Biochemist: The target is an HPt domain-containing protein from a Planctomycetota bacterium.

Target sequence: MNQHPAFDHQRINSLTELFGNSDAVRDLYIEFLDSCPERLAVIKQGVIDRRADLIEFAAHAIHGTSANIGVLNIEETSAAIQSVAHQHQFALVGAYVSELEEQIDGLREHIDLRAVI

Starting antibody Fv, with heavy chain (HC) and light chain (LC) each numbered sequentially: VH: DVQLQESGPSLVKPSQTLSLTCSVTGDSITSDGWSWIRKFPGNRLEYMGYVDSLGNTYYNPSLKSRISITRDTSKNQYYLDLNSVTTEDTATYYCANEDLDYWGQGTLVTVSA VL: DIVLTQSPATLSVTPGNSVSLSCRASQSVSFVLHWYQQKSHESPRLLIKFVDHRDSGIPSRFSGSGSGTDFTLSINSVETEDFGMYFCQQTAQLVGTFGGGTKLEIK

The predicted pose of the binder on its target:
Amino acid sequence: MNQHPAFDHQRINSLTELFGNSDAVRDLYIEFLDSCPERLAVIKQGVIDRRADLIEFAAHAIHGTSANIGVLNIEETSAAIQSVAHQHQFALVGAYVSELEEQIDGLREHIDLRAVI
Amino acid sequence: DVQLQESGPSLVKPSQTLSLTCSVTGDSITSDGWSWIRKFPGNRLEYMGYVDSLGNTYYNPSLKSRISITRDTSKNQYYLDLNSVTTEDTATYYCANEDLDYWGQGTLVTVSA
Amino acid sequence: DIVLTQSPATLSVTPGNSVSLSCRASQSVSFVLHWYQQKSHESPRLLIKFVDHRDSGIPSRFSGSGSGTDFTLSINSVETEDFGMYFCQQTAQLVGTFGGGTKLEIK
């Protein structure tokens, strides 16, 4: 079962004020979601090849964007991936990737069902 | 190449502690993580736990109150201790590395009065 | 706690024919699904890691596929040395779990 997204509503409201409409903020979420398949593929290949540098780089990209658009569960899990990859704990990375995919799928489902965040 | 060999008693009485040793040759025990797996009569496999290269341990929740995995880097060995055994702990016990691509030959341990 | 259900429990096959073995997870295990072979009186042997990556030295007649919750091990043109037990394992949890196994036997 996919995870329900956890939002930073203060951050989302700030973005809505900055752009002047909620459609622009929703587009940021769509762009983020569209970028996730490639980043996830890099993380998975890094686990397979035991390449901590690849994992950290792709997880950092997900972490930075999720923090900026206010998706707290994805932000937390991607930060955990960076941390355990830095320690070369590849089994832990694999488990966190499974959780991250459920979180991304839950966000995609949320966005698909709603006109606004 | 990495080789693993289990050793320990083949018969243990109920309520006692089952203690097994895995001897590792061909690599340093600190360069990998190391696992214990058991196979019950009827061909069911259970992953019991492992110790990673940093010395952290991870245990199957069903065993967490009874299991301890430790290592001795000077002997290049790691150990399984399973407390308070019952006849349901009768199984073939295997040592293996963390990724399960190197396995020992297995040792049958029978728990019987 | 993720349960892996393997089917069929026993599969009888004539050498030279191809087979598919199923592993179904009670929840998504992402890409961290692995396959092992255990022949009589031997230790398990890693066949396929991460769904579809053959381990070193594994013949190309073995292949894996699937995603999420449904996974398949395929053996093209079964050989006599292939008979034995086959297990799937997930490592989406820190201490992963095994499926109940499929016995591949001569028809």

Structural biologist: Every structure and binding outcome here is a prediction from a modelled interface, not a measurement.

Biochemist: LC Ser30 rests against target Ser98 and hydrogen-bonds to target Glu101. Is LC S30R predicted to be affinity-enhancing, affinity-reducing or affinity-neutral?

Structural biologist: Strongly affinity-reducing, by prediction. The variant has no reliable bound pose. Arginine might seem a natural partner for glutamate, but this spot probably suits a small hydroxyl better than a long side chain.

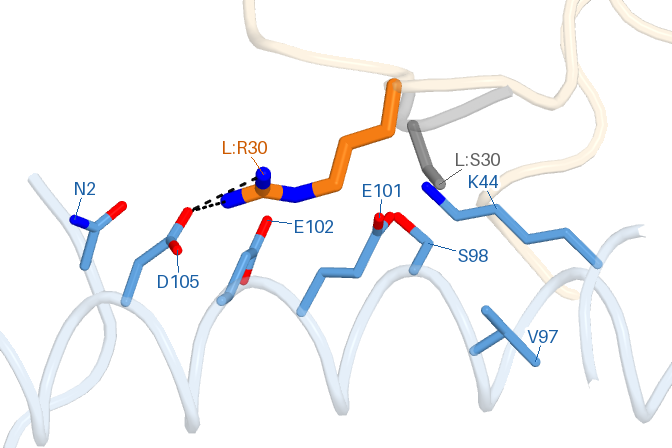
LC S30R near target Ser98 and Glu101, with the old side chain gray, the new one orange and target residues blue. The close-ups each come from a single predicted structure, whose polar contacts are dashed; the description keeps to bonds found in a majority of the models.

Biochemist: LC Phe31 lies against target Lys44, Val47 and Val97. Say it takes the substitution F31L: gain, loss or no real change in predicted binding?

Structural biologist: A large predicted loss, with no convincing placement on the target. Leucine is still hydrophobic, so I infer that this patch needs the breadth of the flat ring.

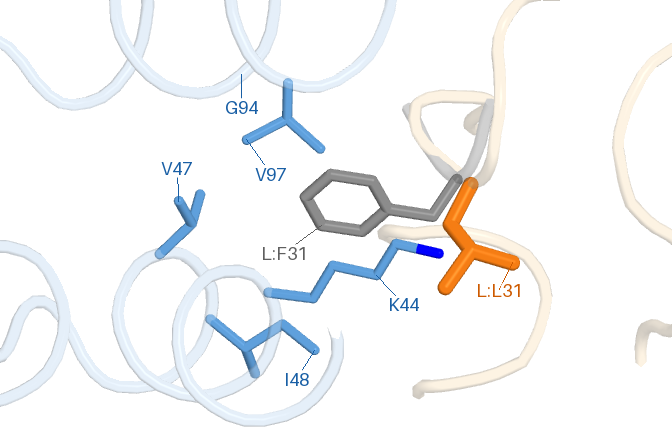
LC F31L, laid onto the earlier design's pose, with target Lys44, Val47 and Val97.

Biochemist: Back to LC Ser30, beside target Ser98 and Glu101. Is LC S30I expected to bind less well than the reference?

Structural biologist: Yes, much weaker binding is predicted, and the pose is again uncertain. Isoleucine and arginine differ greatly, but both are bulkier than serine and lack its hydroxyl, either of which could explain the result.

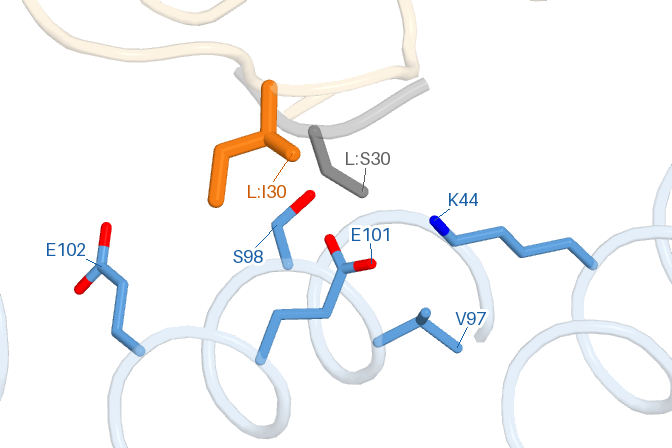
LC S30I with target Ser98 and Glu101.

Biochemist: HC Tyr50 only grazes target Ala91. Is it true that HC Y50G is predicted to bind more poorly than the reference?

Structural biologist: No, predicted binding is comparable. Glycine makes no lasting target contact, so the ring apparently adds little at this interface. The reference keeps tyrosine.

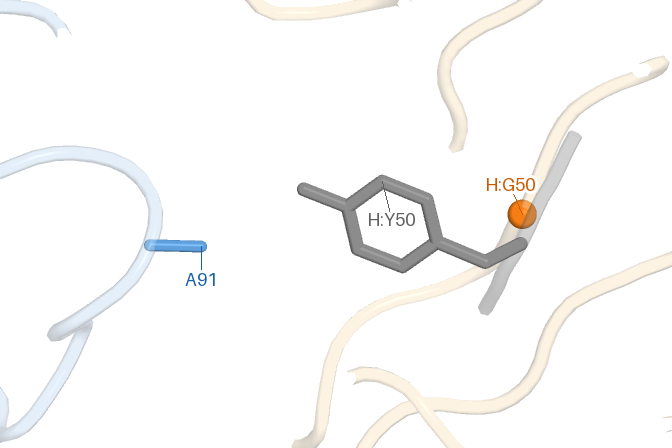
HC Y50G with target Ala91.

Biochemist: HC Asp99 forms a salt bridge with target Arg50. Does HC D99S weaken or strengthen the modelled grip?

Structural biologist: Neither; the modelled grip is essentially unchanged, and the reference stands. Serine loses the bridge, while HC Leu54 picks up contact with target Gln89. Perhaps water competes for these charges, leaving the pair little net value.

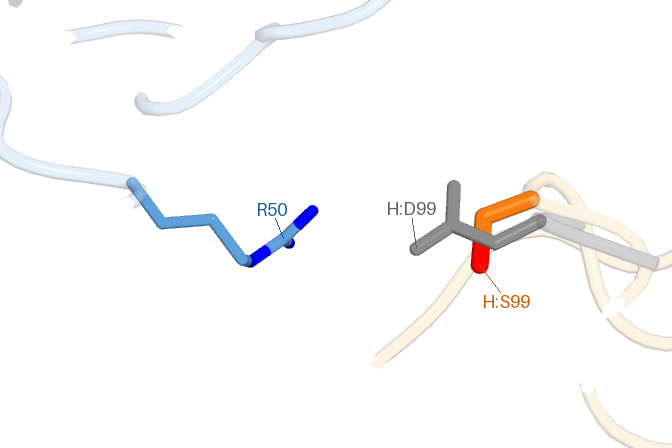
HC D99S with target Arg50.

Biochemist: LC Thr91 brushes target Ala95, and LC Ala92 brushes target Ala95 and Ser98. How does computed binding shift, if at all, with LC T91Y + A92T?

Structural biologist: The prediction shifts far downward, and no dependable pose emerges. Both side chains grow, so crowding against the target helix is plausible, but I cannot assign it to either one.

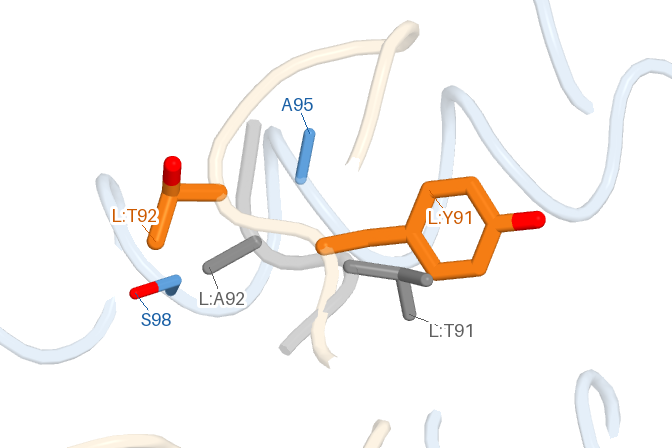
LC T91Y + A92T with target Ala95 and Ser98.

Biochemist: LC Val32 sits against target Gly94. How would you categorise LC V32N?

Structural biologist: Affinity-enhancing in the prediction, and it becomes the reference. Asparagine keeps that packing and adds a hydrogen bond to the backbone of target Gly94. Having no side chain, glycine leaves its backbone accessible, which probably rewards an amide over valine's methyl groups. HC Leu54 also gains contact with target Gln89.

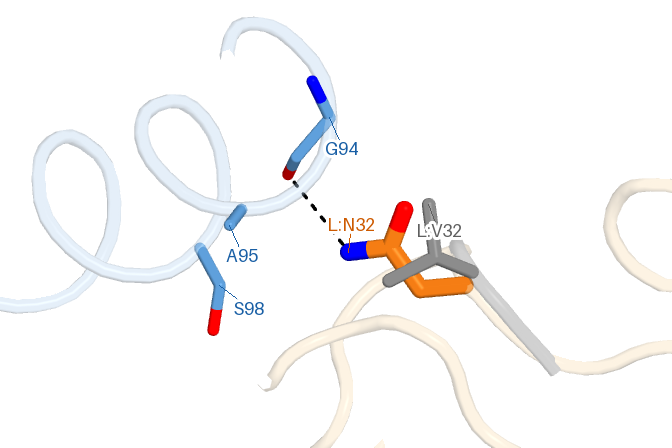
LC V32N with target Gly94, Ala95 and Ser98.

Biochemist: LC Val29 skims target Ser98, while LC Phe31 covers target Lys44, Val47 and Val97. With LC V29M + F31Y, is there a gain, a loss or no real change?

Structural biologist: A large computed loss, with no trustworthy pose. Tyrosine's hydroxyl may be unwelcome in a nonpolar patch, or methionine may distort the loop; the pair leaves both possibilities open.

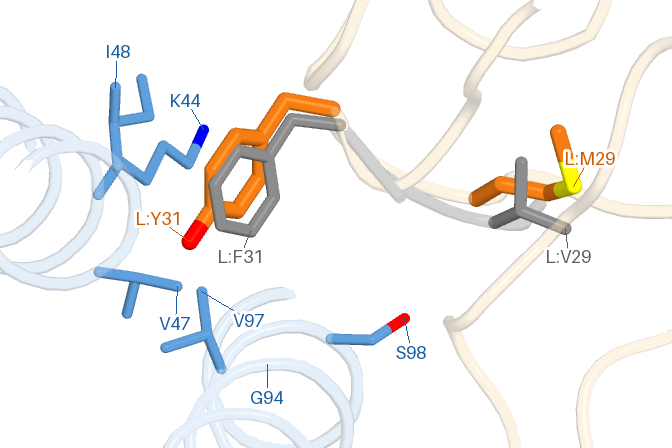
LC V29M + F31Y with target Lys44, Val47, Val97 and Ser98.

Biochemist: HC Asp99 still pairs with target Arg50 now that the reference has LC Asn32. Is weaker binding predicted for HC D99S in this background?

Structural biologist: No, comparable binding is expected. Serine again has no stable partner on the target, reinforcing the inference that the salt bridge is dispensable. Aspartate stays.

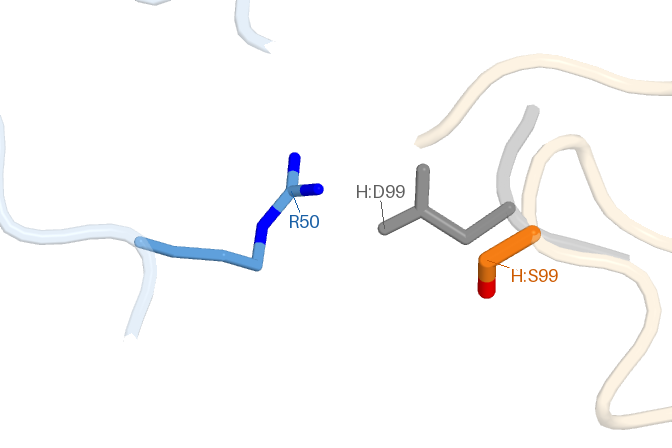
HC D99S with target Arg50.

Biochemist: LC Ser28 has a glancing contact with target Ser98, and LC Leu94 leans on target Leu92. Is LC S28K + L94I expected to be a poorer binder than the reference?

Structural biologist: No, it is predicted to bind more strongly, and both substitutions carry forward. Lysine forms a salt bridge with target Asp105, and isoleucine keeps the contact with target Leu92. HC Tyr58 now also meets target Leu92, and LC Phe31 reaches target Ile48. The charge pair or snugger packing could be responsible; neither substitution appears alone.

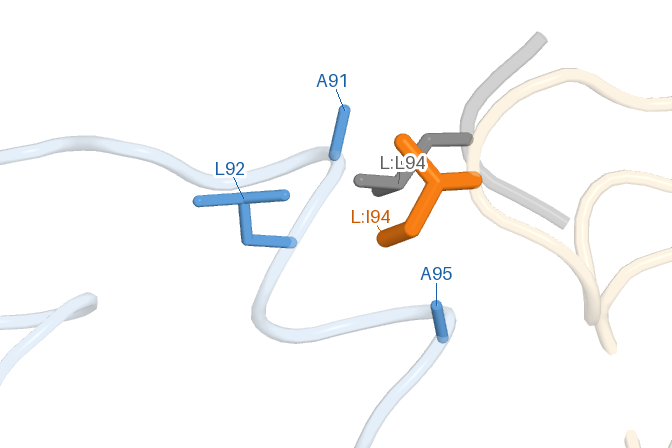
LC L94I with target Ala91, Leu92 and Ala95.

Biochemist: HC Glu98 presses on target Ala91, and LC Thr91 lightly touches target Ala95. Does HC E98R + LC T91S weaken or strengthen the modelled grip?

Structural biologist: It weakens the predicted grip. Arginine still meets target Ala91, and serine brushes target Ala91 and Ala95. Elsewhere, though, LC Lys28 loses its salt bridge, and HC Tyr58 and LC Ile94 both leave target Leu92. That suggests a shift in how the binder sits, which either substitution could cause.

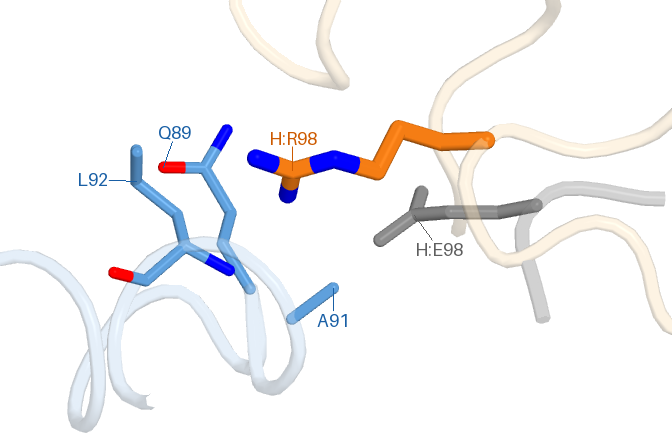
HC E98R with target Gln89, Ala91 and Leu92.

Biochemist: HC Asp99 pairs with target Arg50, and LC Asn32 hydrogen-bonds to the backbone of target Gly94. Which way, if any, does predicted binding shift with HC D99L + LC N32T?

Structural biologist: Sharply downward, as modelled. Leucine settles against target Ala91, and HC Asp101 takes over the bridge to target Arg50. Threonine still touches target Gly94 but makes no hydrogen bond to it. That missing bond is a plausible contributor, although leucine may carry its own cost.

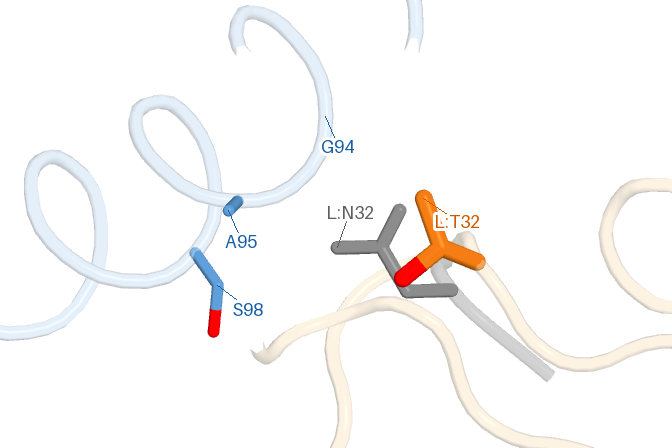
LC N32T with target Gly94, Ala95 and Ser98.

Biochemist: LC Phe31 now contacts target Lys44, Val47, Ile48, Gly94 and Val97, while LC Phe50 covers target Val47 and Ile48. Does LC F31N + F50N enhance computed affinity, reduce it or leave it alone?

Structural biologist: It greatly reduces predicted affinity, and the binder finds no credible pose. Two small amides are probably poor cover for this hydrophobic surface. Since LC position 31 is sensitive by itself, this says little about LC Phe50 individually.

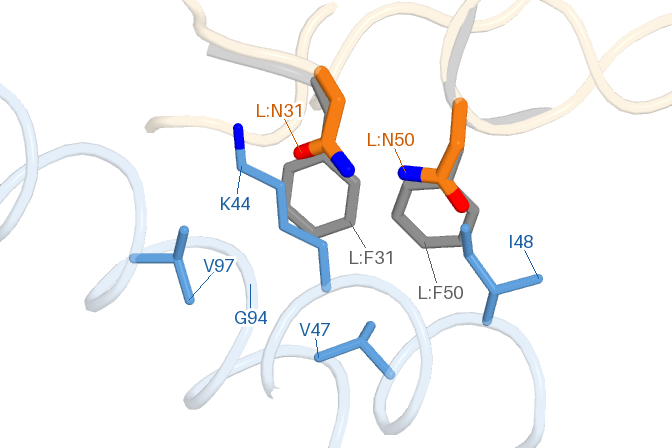
LC F31N + F50N, laid onto the earlier design's pose, with target Lys44, Val47, Ile48, Gly94 and Val97.

Biochemist: Say LC N32G alone replaces the asparagine that packs against target Gly94 and bonds to its backbone. Gain, loss or no real change?

Structural biologist: A predicted loss. Glycine holds no consistent contact with the target, giving up both packing and hydrogen bond. With asparagine also outperforming valine, that supports a real contribution from the amide.

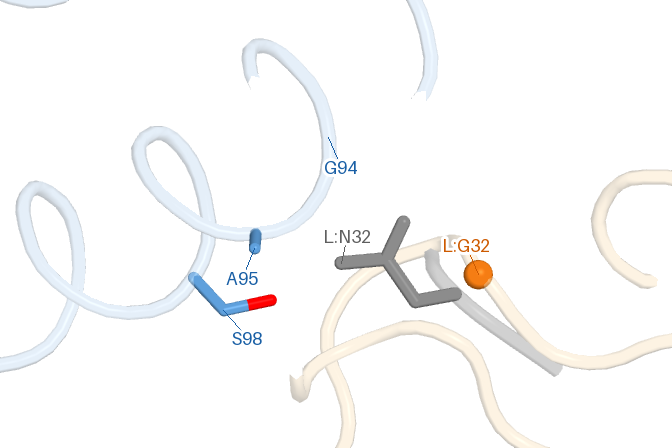
LC N32G with target Gly94, Ala95 and Ser98.

Biochemist: LC Arg54 has no persistent target contact, and LC Ala92 just reaches target Ala95 and Ser98. Is LC R54L + A92Y expected to bind less well?

Structural biologist: Yes, far weaker binding is predicted, with the pose unresolved. I suspect the tyrosine lacks room, as the earlier pair enlarging LC Ala92 fares similarly. An indirect effect of R54L remains possible.

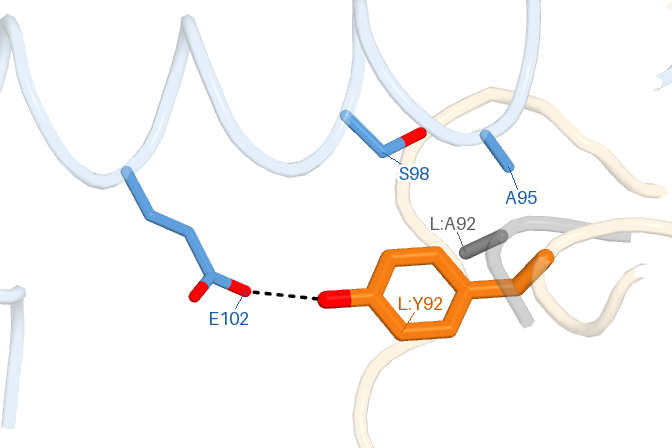
LC A92Y with target Ala95, Ser98 and Glu102.

Biochemist: HC Ser53 hydrogen-bonds to target Gln89. Is it true that HC S53H is predicted to bind more poorly than the reference?

Structural biologist: No, its predicted binding is stronger, making it the new reference. Histidine hydrogen-bonds to the backbone of target Gln87 and lies against target His88 and Gln89. HC Tyr58 gains a hydrogen bond to target Gln89, though LC Phe31 lets go of target Ile48. The imidazole probably helps by offering both a polar nitrogen and a ring for packing.

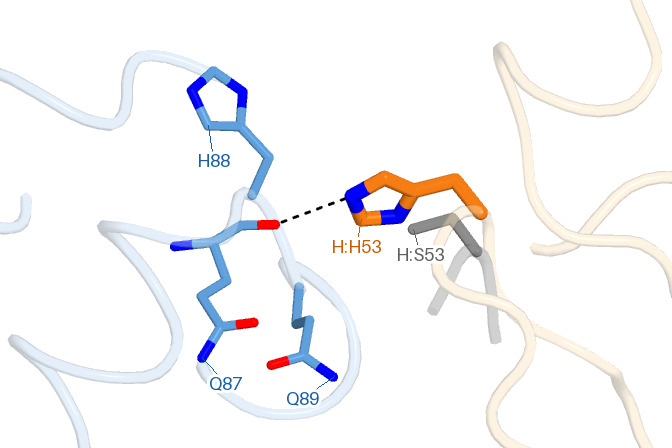
HC S53H with target Gln87, His88 and Gln89.

Biochemist: Which design comes out best overall?

Structural biologist: That one, carrying HC S53H and LC S28K + V32N + L94I. It is predicted to bind far better than the starting design, with a confidently modelled interface.

Final sequence: VH: DVQLQESGPSLVKPSQTLSLTCSVTGDSITSDGWSWIRKFPGNRLEYMGYVDHLGNTYYNPSLKSRISITRDTSKNQYYLDLNSVTTEDTATYYCANEDLDYWGQGTLVTVSA VL: DIVLTQSPATLSVTPGNSVSLSCRASQKVSFNLHWYQQKSHESPRLLIKFVDHRDSGIPSRFSGSGSGTDFTLSINSVETEDFGMYFCQQTAQIVGTFGGGTKLEIK

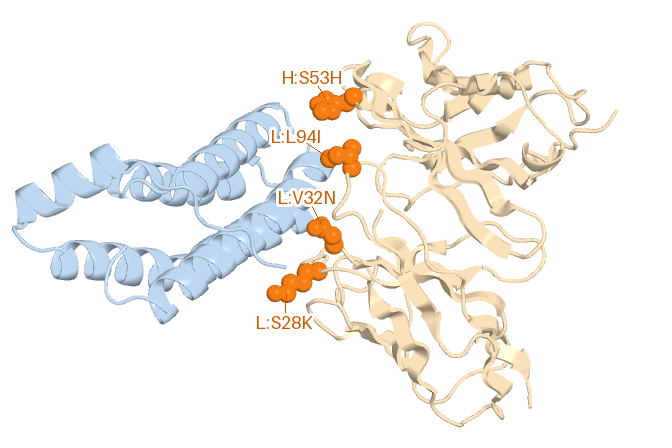
The whole final complex, with the target pale blue, the binder pale orange and side chains that differ from the start as orange spheres.

Biochemist: What does this target want from a binder?

Structural biologist: The predictions favor aromatic cover for the patch around target Val47, Ile48 and Val97. LC Phe31 has the clearest evidence, with LC Phe50 and His53 alongside. They also favor a small hydroxyl at LC position 30, facing target Glu101, and polar side chains that reach the target's backbone: LC Asn32 at Gly94 and HC His53 at Gln87.

HC Asp52, Leu54 and Tyr58 surround target Gln89, while HC Tyr58 and LC Ile94 provide hydrophobic contact with target Leu92. LC Lys28 is favored only as part of a pair, and in the final model it hydrogen-bonds to target Asn2 rather than bridging to Asp105, so its role is less certain. HC Tyr50 and the HC Asp99 salt bridge appear to matter little.

The predictions argue against bulk at LC position 30, replacing LC Phe31 or removing the LC Asn32 amide. More tentatively, since the evidence comes from paired substitutions, they favor keeping LC positions 91 and 92 small and leaving HC Glu98 unchanged.